A leucine near the C-terminal end of the target, a putative transcriptional regulator from Halorubrum, lay at the seam between the two helices of a 71-residue minibinder and was touched by both. Around it stretched a mostly helical surface of hydrophobic patches and acidic side chains.

Target sequence: MTQKTSKRKSDWEQSGAPEINEYEEKRELLHEITQDTRFDLIQTILMHPDQLPSLNEVEYMHPDRSKATLREHLEKLCSLGIVDKLKLPKERQTRDSPKVFYGISDQGRDILSEFGLLDVENTLQYLYENMEKSDKIKRYEDAPRPSRD

Starting binder: SKKEEIRKLIKELNEEAKKGVKEFKEFNKDGKPNEIRYLIDAVRKGLRKIFLYYFEILHEEKIEKLKKKKK

Folding the sequences together gives this model.
Amino acid sequence: MTQKTSKRKSDWEQSGAPEINEYEEKRELLHEITQDTRFDLIQTILMHPDQLPSLNEVEYMHPDRSKATLREHLEKLCSLGIVDKLKLPKERQTRDSPKVFYGISDQGRDILSEFGLLDVENTLQYLYENMEKSDKIKRYEDAPRPSRD
Amino acid sequence: SKKEEIRKLIKELNEEAKKGVKEFKEFNKDGKPNEIRYLIDAVRKGLRKIFLYYFEILHEEKIEKLKKKKK
């Protein structure tokens, strides 16, 4: 049932004021980022030691999802302006190392901070540090990454 | 306030997560695999629930504001 109707929404939906338009845009954005897989992905990015995982590192944390599905959700988060997709410059690329990485954008961090979700960053990273990891994932963690400045 | 309530819930979740890791390390010195994954999953689900709760509060607050501005 996709009953988006709310009797409580009718009064302000009729106004058309700039405040209402900003609220509606924010509400739609929050709805999009709270989809189960996408919200899990946001937290996976935050728990990475550099907060900038490659797709393979993301996949490791989501064994119940295909790489294609994870990429699709990450691209959606990028289109929403919540996640940045960063590429190593070609001169820094090496064989057998990741080339593309995902990080939370400035806009994404602003939204997450508003709810206090960034207060959990250290805890998420602490959990990740204490998780057993394959040698392959440990190698990916040591791989070069682009700058976020 | 409702925002302070949300931050308190997040603090409680942080404390439970850290306690869980400590208990895991003390109980499973022999390296039982991947119990931390279950704690991670629980923390992620808990954070999502807290976030959705705050979203509803924000919605209710906005609606009340609009009712006050209506003349």

All structures and binding effects here were model predictions, and experiments might show otherwise. Replacements were always in the binder, and each trial was compared with the parent sequence, the best design up to that point.

## Trial 1: positions 18, 34 and 37

The first trial combined p.Lys18Pro, p.Asn34His and p.Arg37Leu. Lys18, in the first helix, had rested on target Tyr126, and Asn34, in the loop, had grazed Glu132. Arg37, in the second helix, had touched target Met131 and hydrogen-bonded to the Tyr60 backbone. The predicted call was no real difference, so the parent sequence stayed.

Pro18 still met Tyr126, His34 found no steady partner, and Leu37 lay against target Pro63 and Met131. New hydrophobic contact may have offset the lost hydrogen bond.

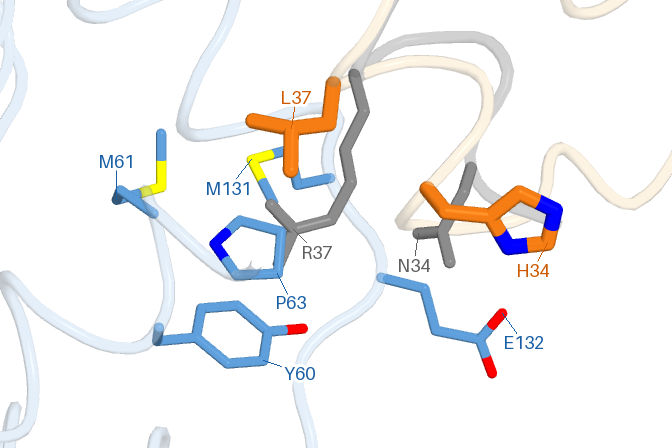
Replacements p.Arg37Leu and p.Asn34His, with old side chains gray, new ones orange, and target residues including Tyr60, Pro63, Met131 and Glu132 blue. In every panel, a dashed line is a polar contact in that particular model; the discussion ignores those that don't recur across predictions.

## Trial 2: position 47

In p.Leu47Met, the outgoing leucine, midway along the second helix, had sat against target Gln43, Leu117 and Val120. The replacement improved predicted affinity and entered the parent sequence.

Methionine kept the same partners, so its own contacts did not explain the gain, though a flexible, unbranched chain may have fitted better. Elsewhere, binder Arg44 gained a hydrogen bond to the target Met61 backbone, and Ile10 met target Asp119.

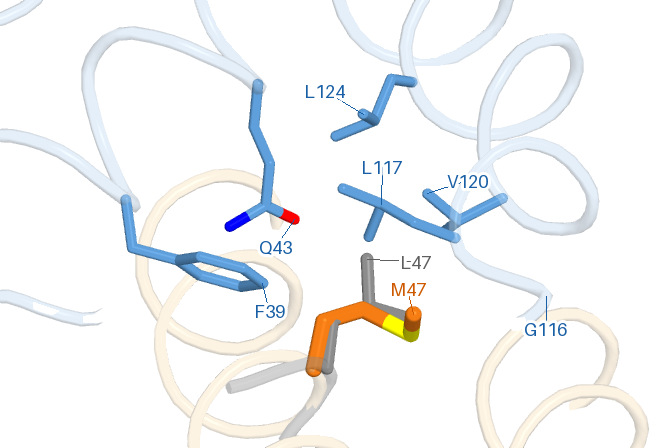
Replacement p.Leu47Met with target Gln43, Leu117 and Val120.

## Trial 3: position 10

The replacement p.Ile10Gln changed a first-helix residue that had leaned on target Asp119. The computed effect was strongly unfavorable for binding, and it was dropped.

Gln10 hydrogen-bonded to the target Gly116 backbone instead, while binder Lys45 lost its salt bridges to target Asp36 and Asp40. One hydrogen bond was probably poor compensation for removing a hydrophobic side chain here.

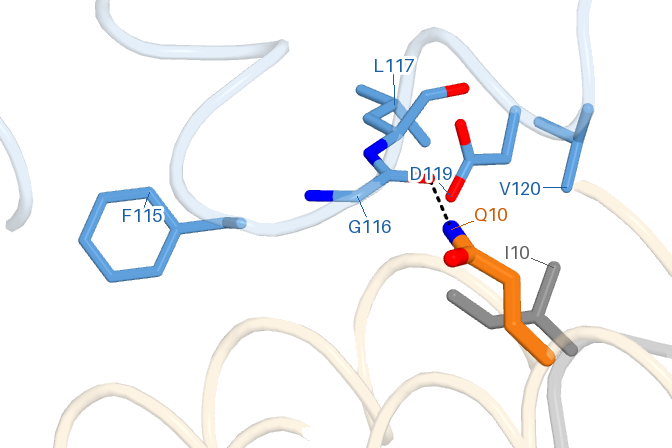
Replacement p.Ile10Gln with target Gly116, Asp119 and Val120.

## Trial 4: position 10

With p.Ile10Val, the same isoleucine beside target Asp119 was shortened by one carbon. The predicted call was worse, and isoleucine stayed.

Valine still touched Asp119, though binder Lys45 lost its bridge to target Asp36. Together with the glutamine result, this suggested that both hydrophobic character and sufficient bulk mattered.

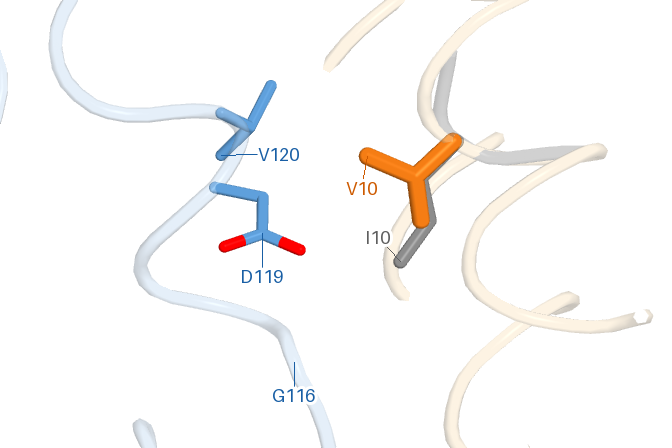
Replacement p.Ile10Val with target Gly116, Asp119 and Val120.

## Trial 5: positions 17, 18 and 51

This trial joined p.Ala17Ser, p.Lys18Tyr and p.Phe51Ile. Ala17 had contacted target Leu127, Lys18 had met Tyr126, and Phe51, in the second helix, had nestled among target Phe39, Phe115 and Leu117. The set weakened predicted affinity and was discarded.

Ser17 left Leu127 and only brushed target Thr123, while Tyr18 kept Tyr126. Ile51 reached target Thr34 but gave up Phe115. Losing either hydrophobic contact could have been costly, but the replacements were not separated.

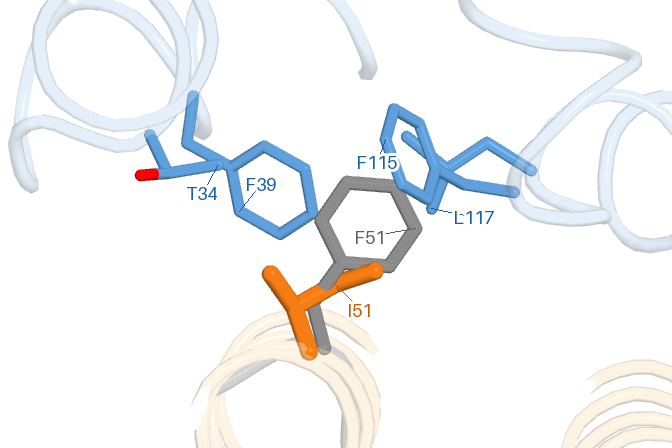
Replacement p.Phe51Ile with target Thr34, Phe39, Phe115 and Leu117.

## Trial 6: positions 3, 44 and 70

Here p.Lys3Arg, p.Arg44Leu and p.Lys70Gly came together. Lys3 had skimmed target Glu114, and Lys70 had no steady partner. Arg44, in the second helix, had lain along target Asp40 and Gln43, hydrogen-bonding to Thr44, His62 and the Met61 backbone. The modelled effect was unfavorable for binding, and none was kept.

Arg3 and Gly70 made no lasting contact. Leu44 retained Asp40 and Gln43 but lost those hydrogen bonds without gaining a partner, a plausible though unisolated cause.

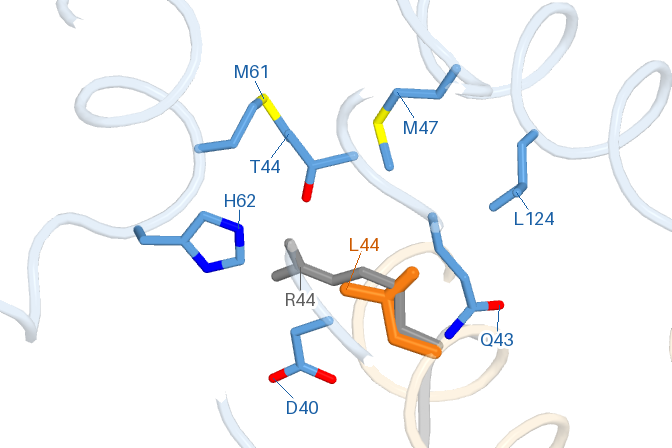
Replacement p.Arg44Leu with target Asp40, Gln43, Thr44, Met61 and His62.

## Trial 7: positions 36, 44 and 55

The replacements were p.Ile36Leu, p.Arg44Ile and p.Phe55Tyr, all in the second helix. Ile36 had touched target Leu127, Asn130 and Met131, Arg44 had held the hydrogen bonds just described, and Phe55 had covered target Leu30, Thr34 and Phe115. The predicted call was worse, leaving the parent sequence unchanged.

Leu36 lost Leu127, as did binder Ala17. Ile44 reached target Phe39 and Leu124 but formed no hydrogen bonds, and Tyr55 shifted toward target Arg27 and His31. The cost could have arisen at any of these positions.

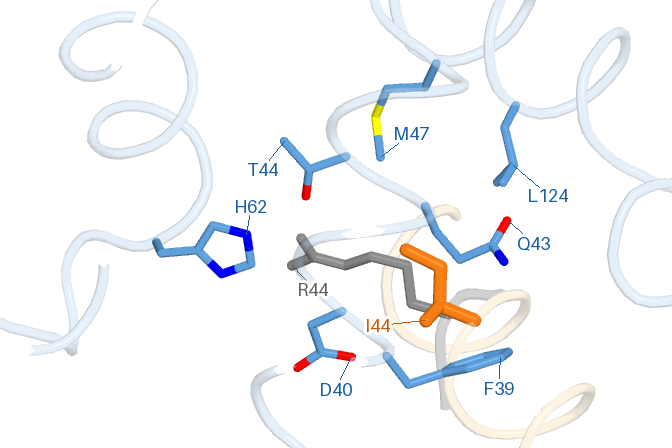
Replacement p.Arg44Ile with target Phe39, Asp40, Gln43 and Leu124.

## Trial 8: positions 55, 56 and 62

Farther along the second helix came p.Phe55Ile, p.Glu56Gln and p.Lys62Tyr. Phe55 had met target Leu30, Thr34 and Phe115, and Glu56 had no steady contact. Lys62 had touched target Tyr23 and formed a salt bridge with Glu19. The combination improved predicted affinity and was carried forward whole.

Ile55 kept only Leu30, and Gln56 remained unengaged. Tyr62 spread across target Ile20, Tyr23 and Arg27. Its broad ring may have been worth more than the salt bridge, although no variant tested it alone.

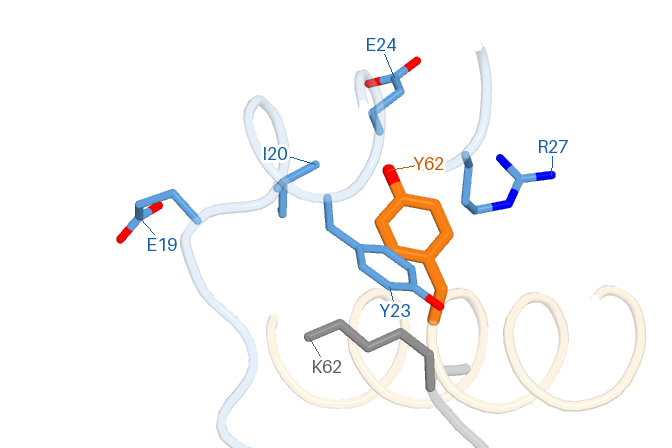
Replacement p.Lys62Tyr with target Glu19, Ile20, Tyr23 and Arg27.

## Trial 9: positions 39, 55 and 66

This trial made p.Leu39Glu, p.Ile55Tyr and p.Leu66Tyr. These second-helix residues had rested on target Leu127, Leu30 and Ile20, respectively. The computed effect was strongly unfavorable for binding, and the set was dropped.

Glu39 hardly reached Leu127, and Tyr66 had no steady partner. Tyr55 added target Arg27, His31 and Thr34, including a hydrogen bond to His31. Placing a carboxylate beside hydrophobic Leu127 was a likely penalty, but it could not be separated from the other replacements.

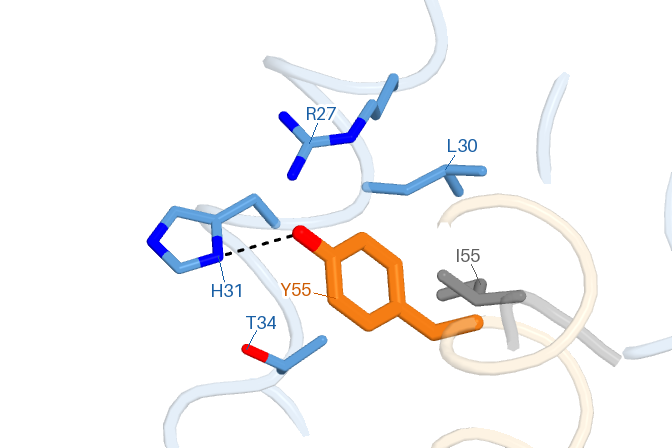
Replacement p.Ile55Tyr with target Arg27, Leu30, His31 and Thr34.

## Trial 10: position 47

In p.Met47Arg, the binder's methionine had been seated against target Gln43, Leu117 and Val120. The predicted call was worse, so methionine remained.

Arginine kept Gln43, reached target Leu124 and hydrogen-bonded to the Leu117 backbone, but lost Val120. Binder Asn14 also lost its hydrogen bonds to target Asp119 and Thr123. This largely hydrophobic patch probably accommodated a charge poorly.

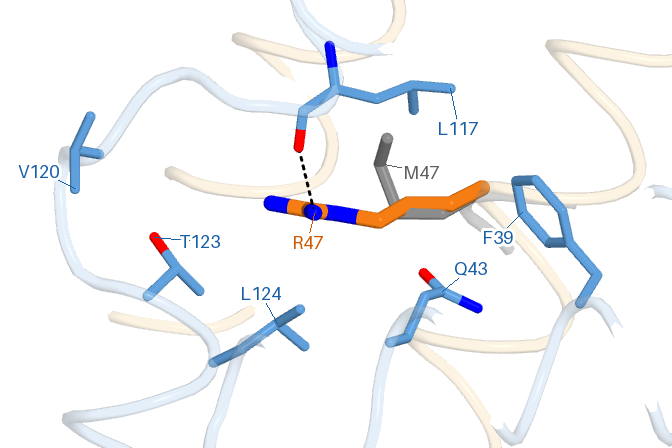
Replacement p.Met47Arg with target Gln43, Leu117, Val120 and Leu124.

## Trial 11: position 41

The replacement p.Asp41Lys reversed a second-helix charge that had sat close to the like charge of target Asp40. It left predicted affinity about as it was and was not adopted.

Lys41 made only glancing contact with target Asp64. The apparent repulsion had perhaps cost little, as can happen where water screens charges.

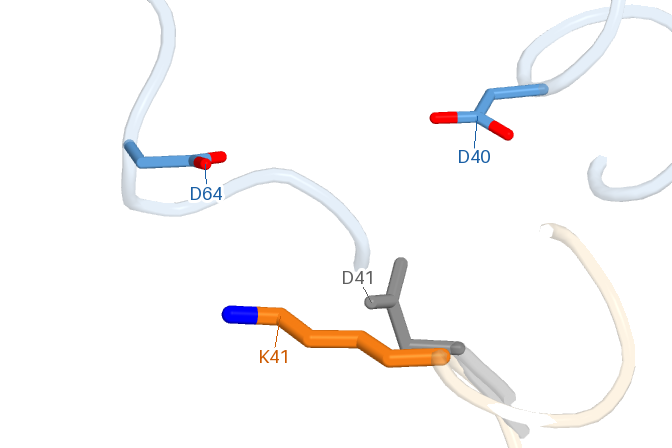
Replacement p.Asp41Lys with target Asp40 and Asp64.

## Trial 12: position 25

With p.Lys25Met, the first helix exchanged a lysine that had hydrogen-bonded to target Asn130. The modelled effect was unfavorable for binding, and lysine was retained.

Met25 scarcely met Asn130. Lacking a side-chain donor, it apparently surrendered the hydrogen bond with no hydrophobic contact in return.

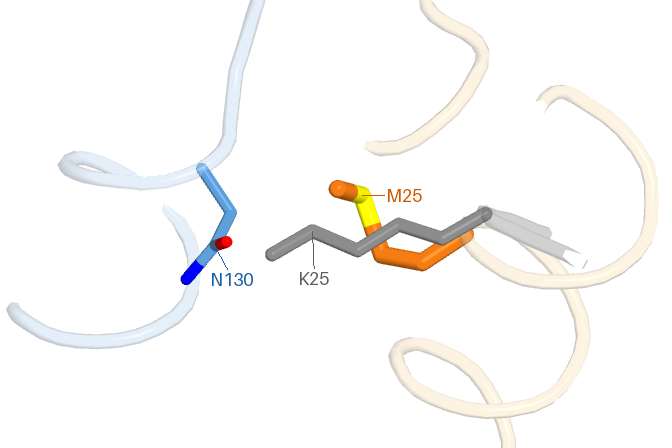
Replacement p.Lys25Met with target Asn130.

## Trial 13: position 44

The replacement p.Arg44Phe was tried alone. Arginine had lain along target Asp40 and Gln43 and bonded to Thr44, His62 and the Met61 backbone. The predicted call was better, and phenylalanine joined the parent sequence.

Phe44 kept Asp40 and Gln43, including a backbone hydrogen bond to Gln43, and reached target Met47 and Leu124. The binder's first helix also gained contacts with target Phe115 and Gly116. The ring probably filled enough hydrophobic space to outweigh the lost hydrogen bonds; neither leucine nor isoleucine had reached target Met47.

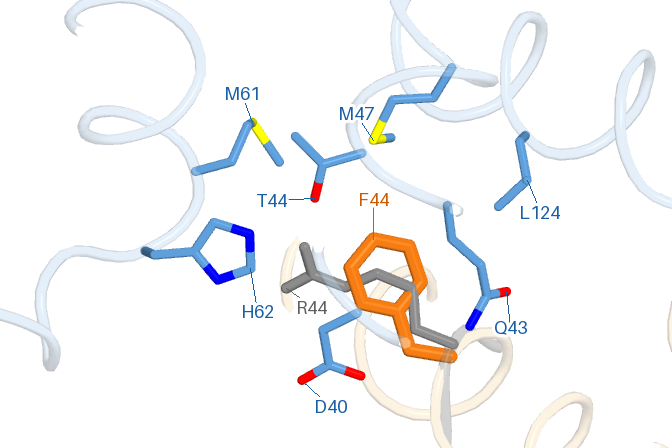
Replacement p.Arg44Phe with target Asp40, Gln43, Met47 and Leu124.

## Trial 14: position 40

In p.Ile40Phe, the outgoing second-helix isoleucine had fitted among target Met47, Met61 and Leu127. The replacement greatly weakened predicted affinity and was discarded.

Phe40 kept those partners and added target Tyr128 and Met131, but binder Arg7, Ile10 and Ala17 lost target Gly116, Val120 and Leu127, respectively. The ring may have been too bulky, levering the first helix away.

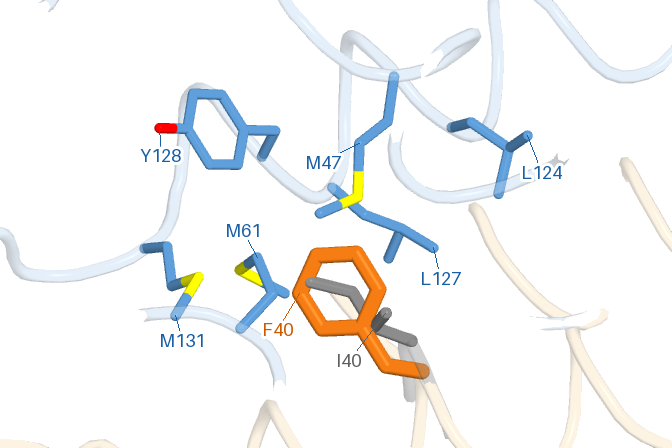
Replacement p.Ile40Phe with target Met47, Met61, Leu127, Tyr128 and Met131.

## Trial 15: position 40

The replacement p.Ile40Val shortened the same residue among target Met47, Met61 and Leu127. The computed effect was roughly neutral for binding, so isoleucine stayed.

Valine held Met47 and Leu127 but lost Met61. This space seemed to tolerate a slightly smaller side chain far more readily than a much larger one.

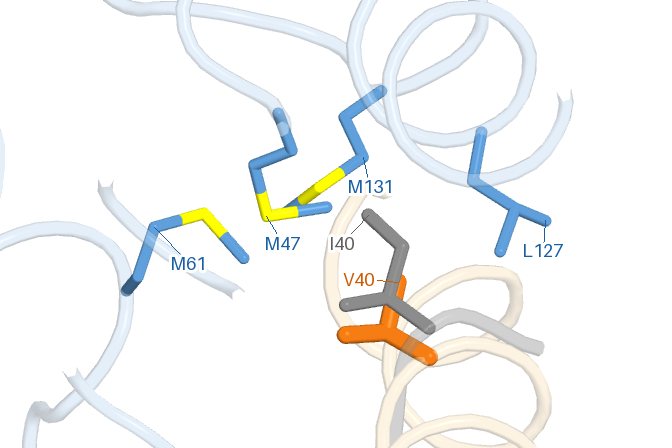
Replacement p.Ile40Val with target Met47, Met61 and Leu127.

## Trial 16: position 55

With p.Ile55Met, the residue changed was one that had touched only target Leu30. The predicted call was little difference, and the parent sequence stood.

Met55 extended to target His31 and Thr34 as well. These extra contacts apparently added little, or were offset by the cost of ordering a flexible chain.

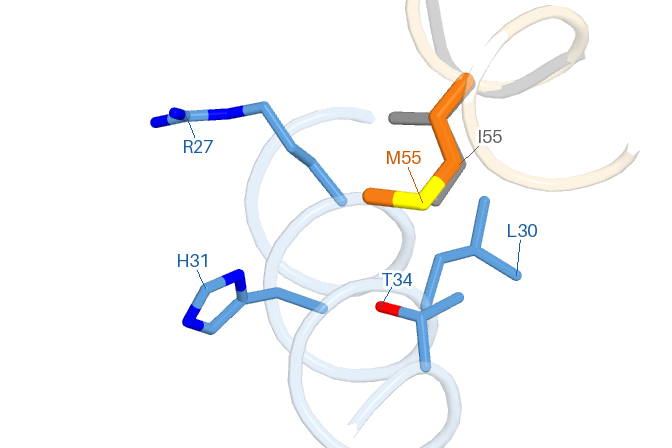
Replacement p.Ile55Met with target Leu30, His31 and Thr34.

## Trial 17: position 44

The replacement p.Phe44Ser removed the ring that had contacted target Asp40, Gln43, Met47 and Leu124. It weakened predicted affinity and was not kept.

Ser44 hydrogen-bonded to Asp40 and touched Gln43 but fell short of both hydrophobic residues. The first-helix contacts with target Phe115 and Gly116 that had arrived with phenylalanine also disappeared, supporting the inference that the ring helped seat the whole binder.

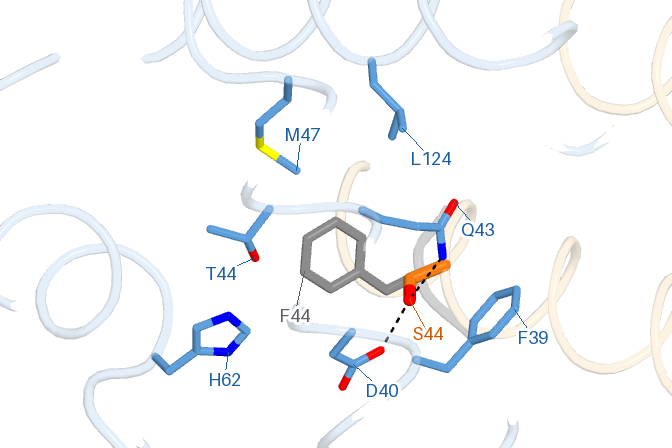
Replacement p.Phe44Ser with target Asp40, Gln43, Met47 and Leu124.

## The resulting design

The best design came from trial 13 and carried p.Arg44Phe, p.Leu47Met, p.Phe55Ile, p.Glu56Gln and p.Lys62Tyr. It was predicted to bind far better than the starting binder, with a confidently modelled interface.

Final binder: SKKEEIRKLIKELNEEAKKGVKEFKEFNKDGKPNEIRYLIDAVFKGMRKIFLYYIQILHEEYIEKLKKKKK

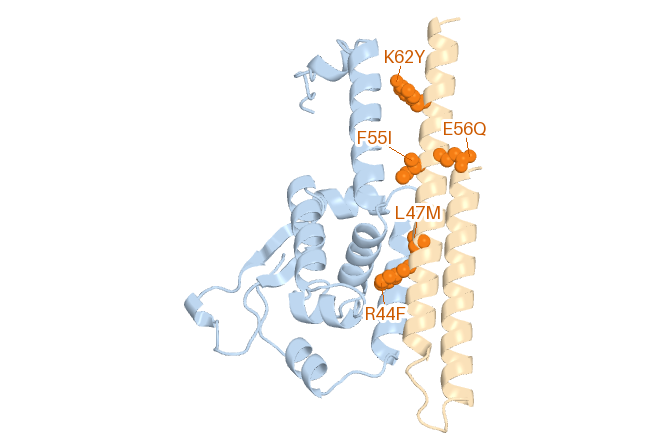
The whole final complex, with the target pale blue, the binder pale orange and side chains differing from the start shown as orange spheres.

## What the predictions favored

The predictions favored a hydrophobic center with side chains matched to the available space. Binder position 44 did best with phenylalanine reaching target Met47 and Leu124, and position 47 with methionine against Leu117 and Val120. Position 40 suited isoleucine or valine, while position 10 preferred isoleucine. Binder Ala17, Leu39 and Val43 surrounded target Leu127, and Phe51 lay against target Phe39 and Leu117, though none was tested alone.

Toward the edges, the predictions favored keeping the hydrogen bond from binder Lys25 to target Asn130. Tyr62 against target Ile20 and Tyr23 was supported only as part of a combination. Position 55 accepted isoleucine or methionine, and reversing the charge at 41 mattered little.

Replacements to avoid were an aromatic ring at 40, arginine at 47, serine at 44, glutamine or valine at 10, methionine at 25 and, less certainly, an acid at 39. Extra contacts or a new hydrogen bond did not improve predicted binding when they came at the expense of the hydrophobic fit.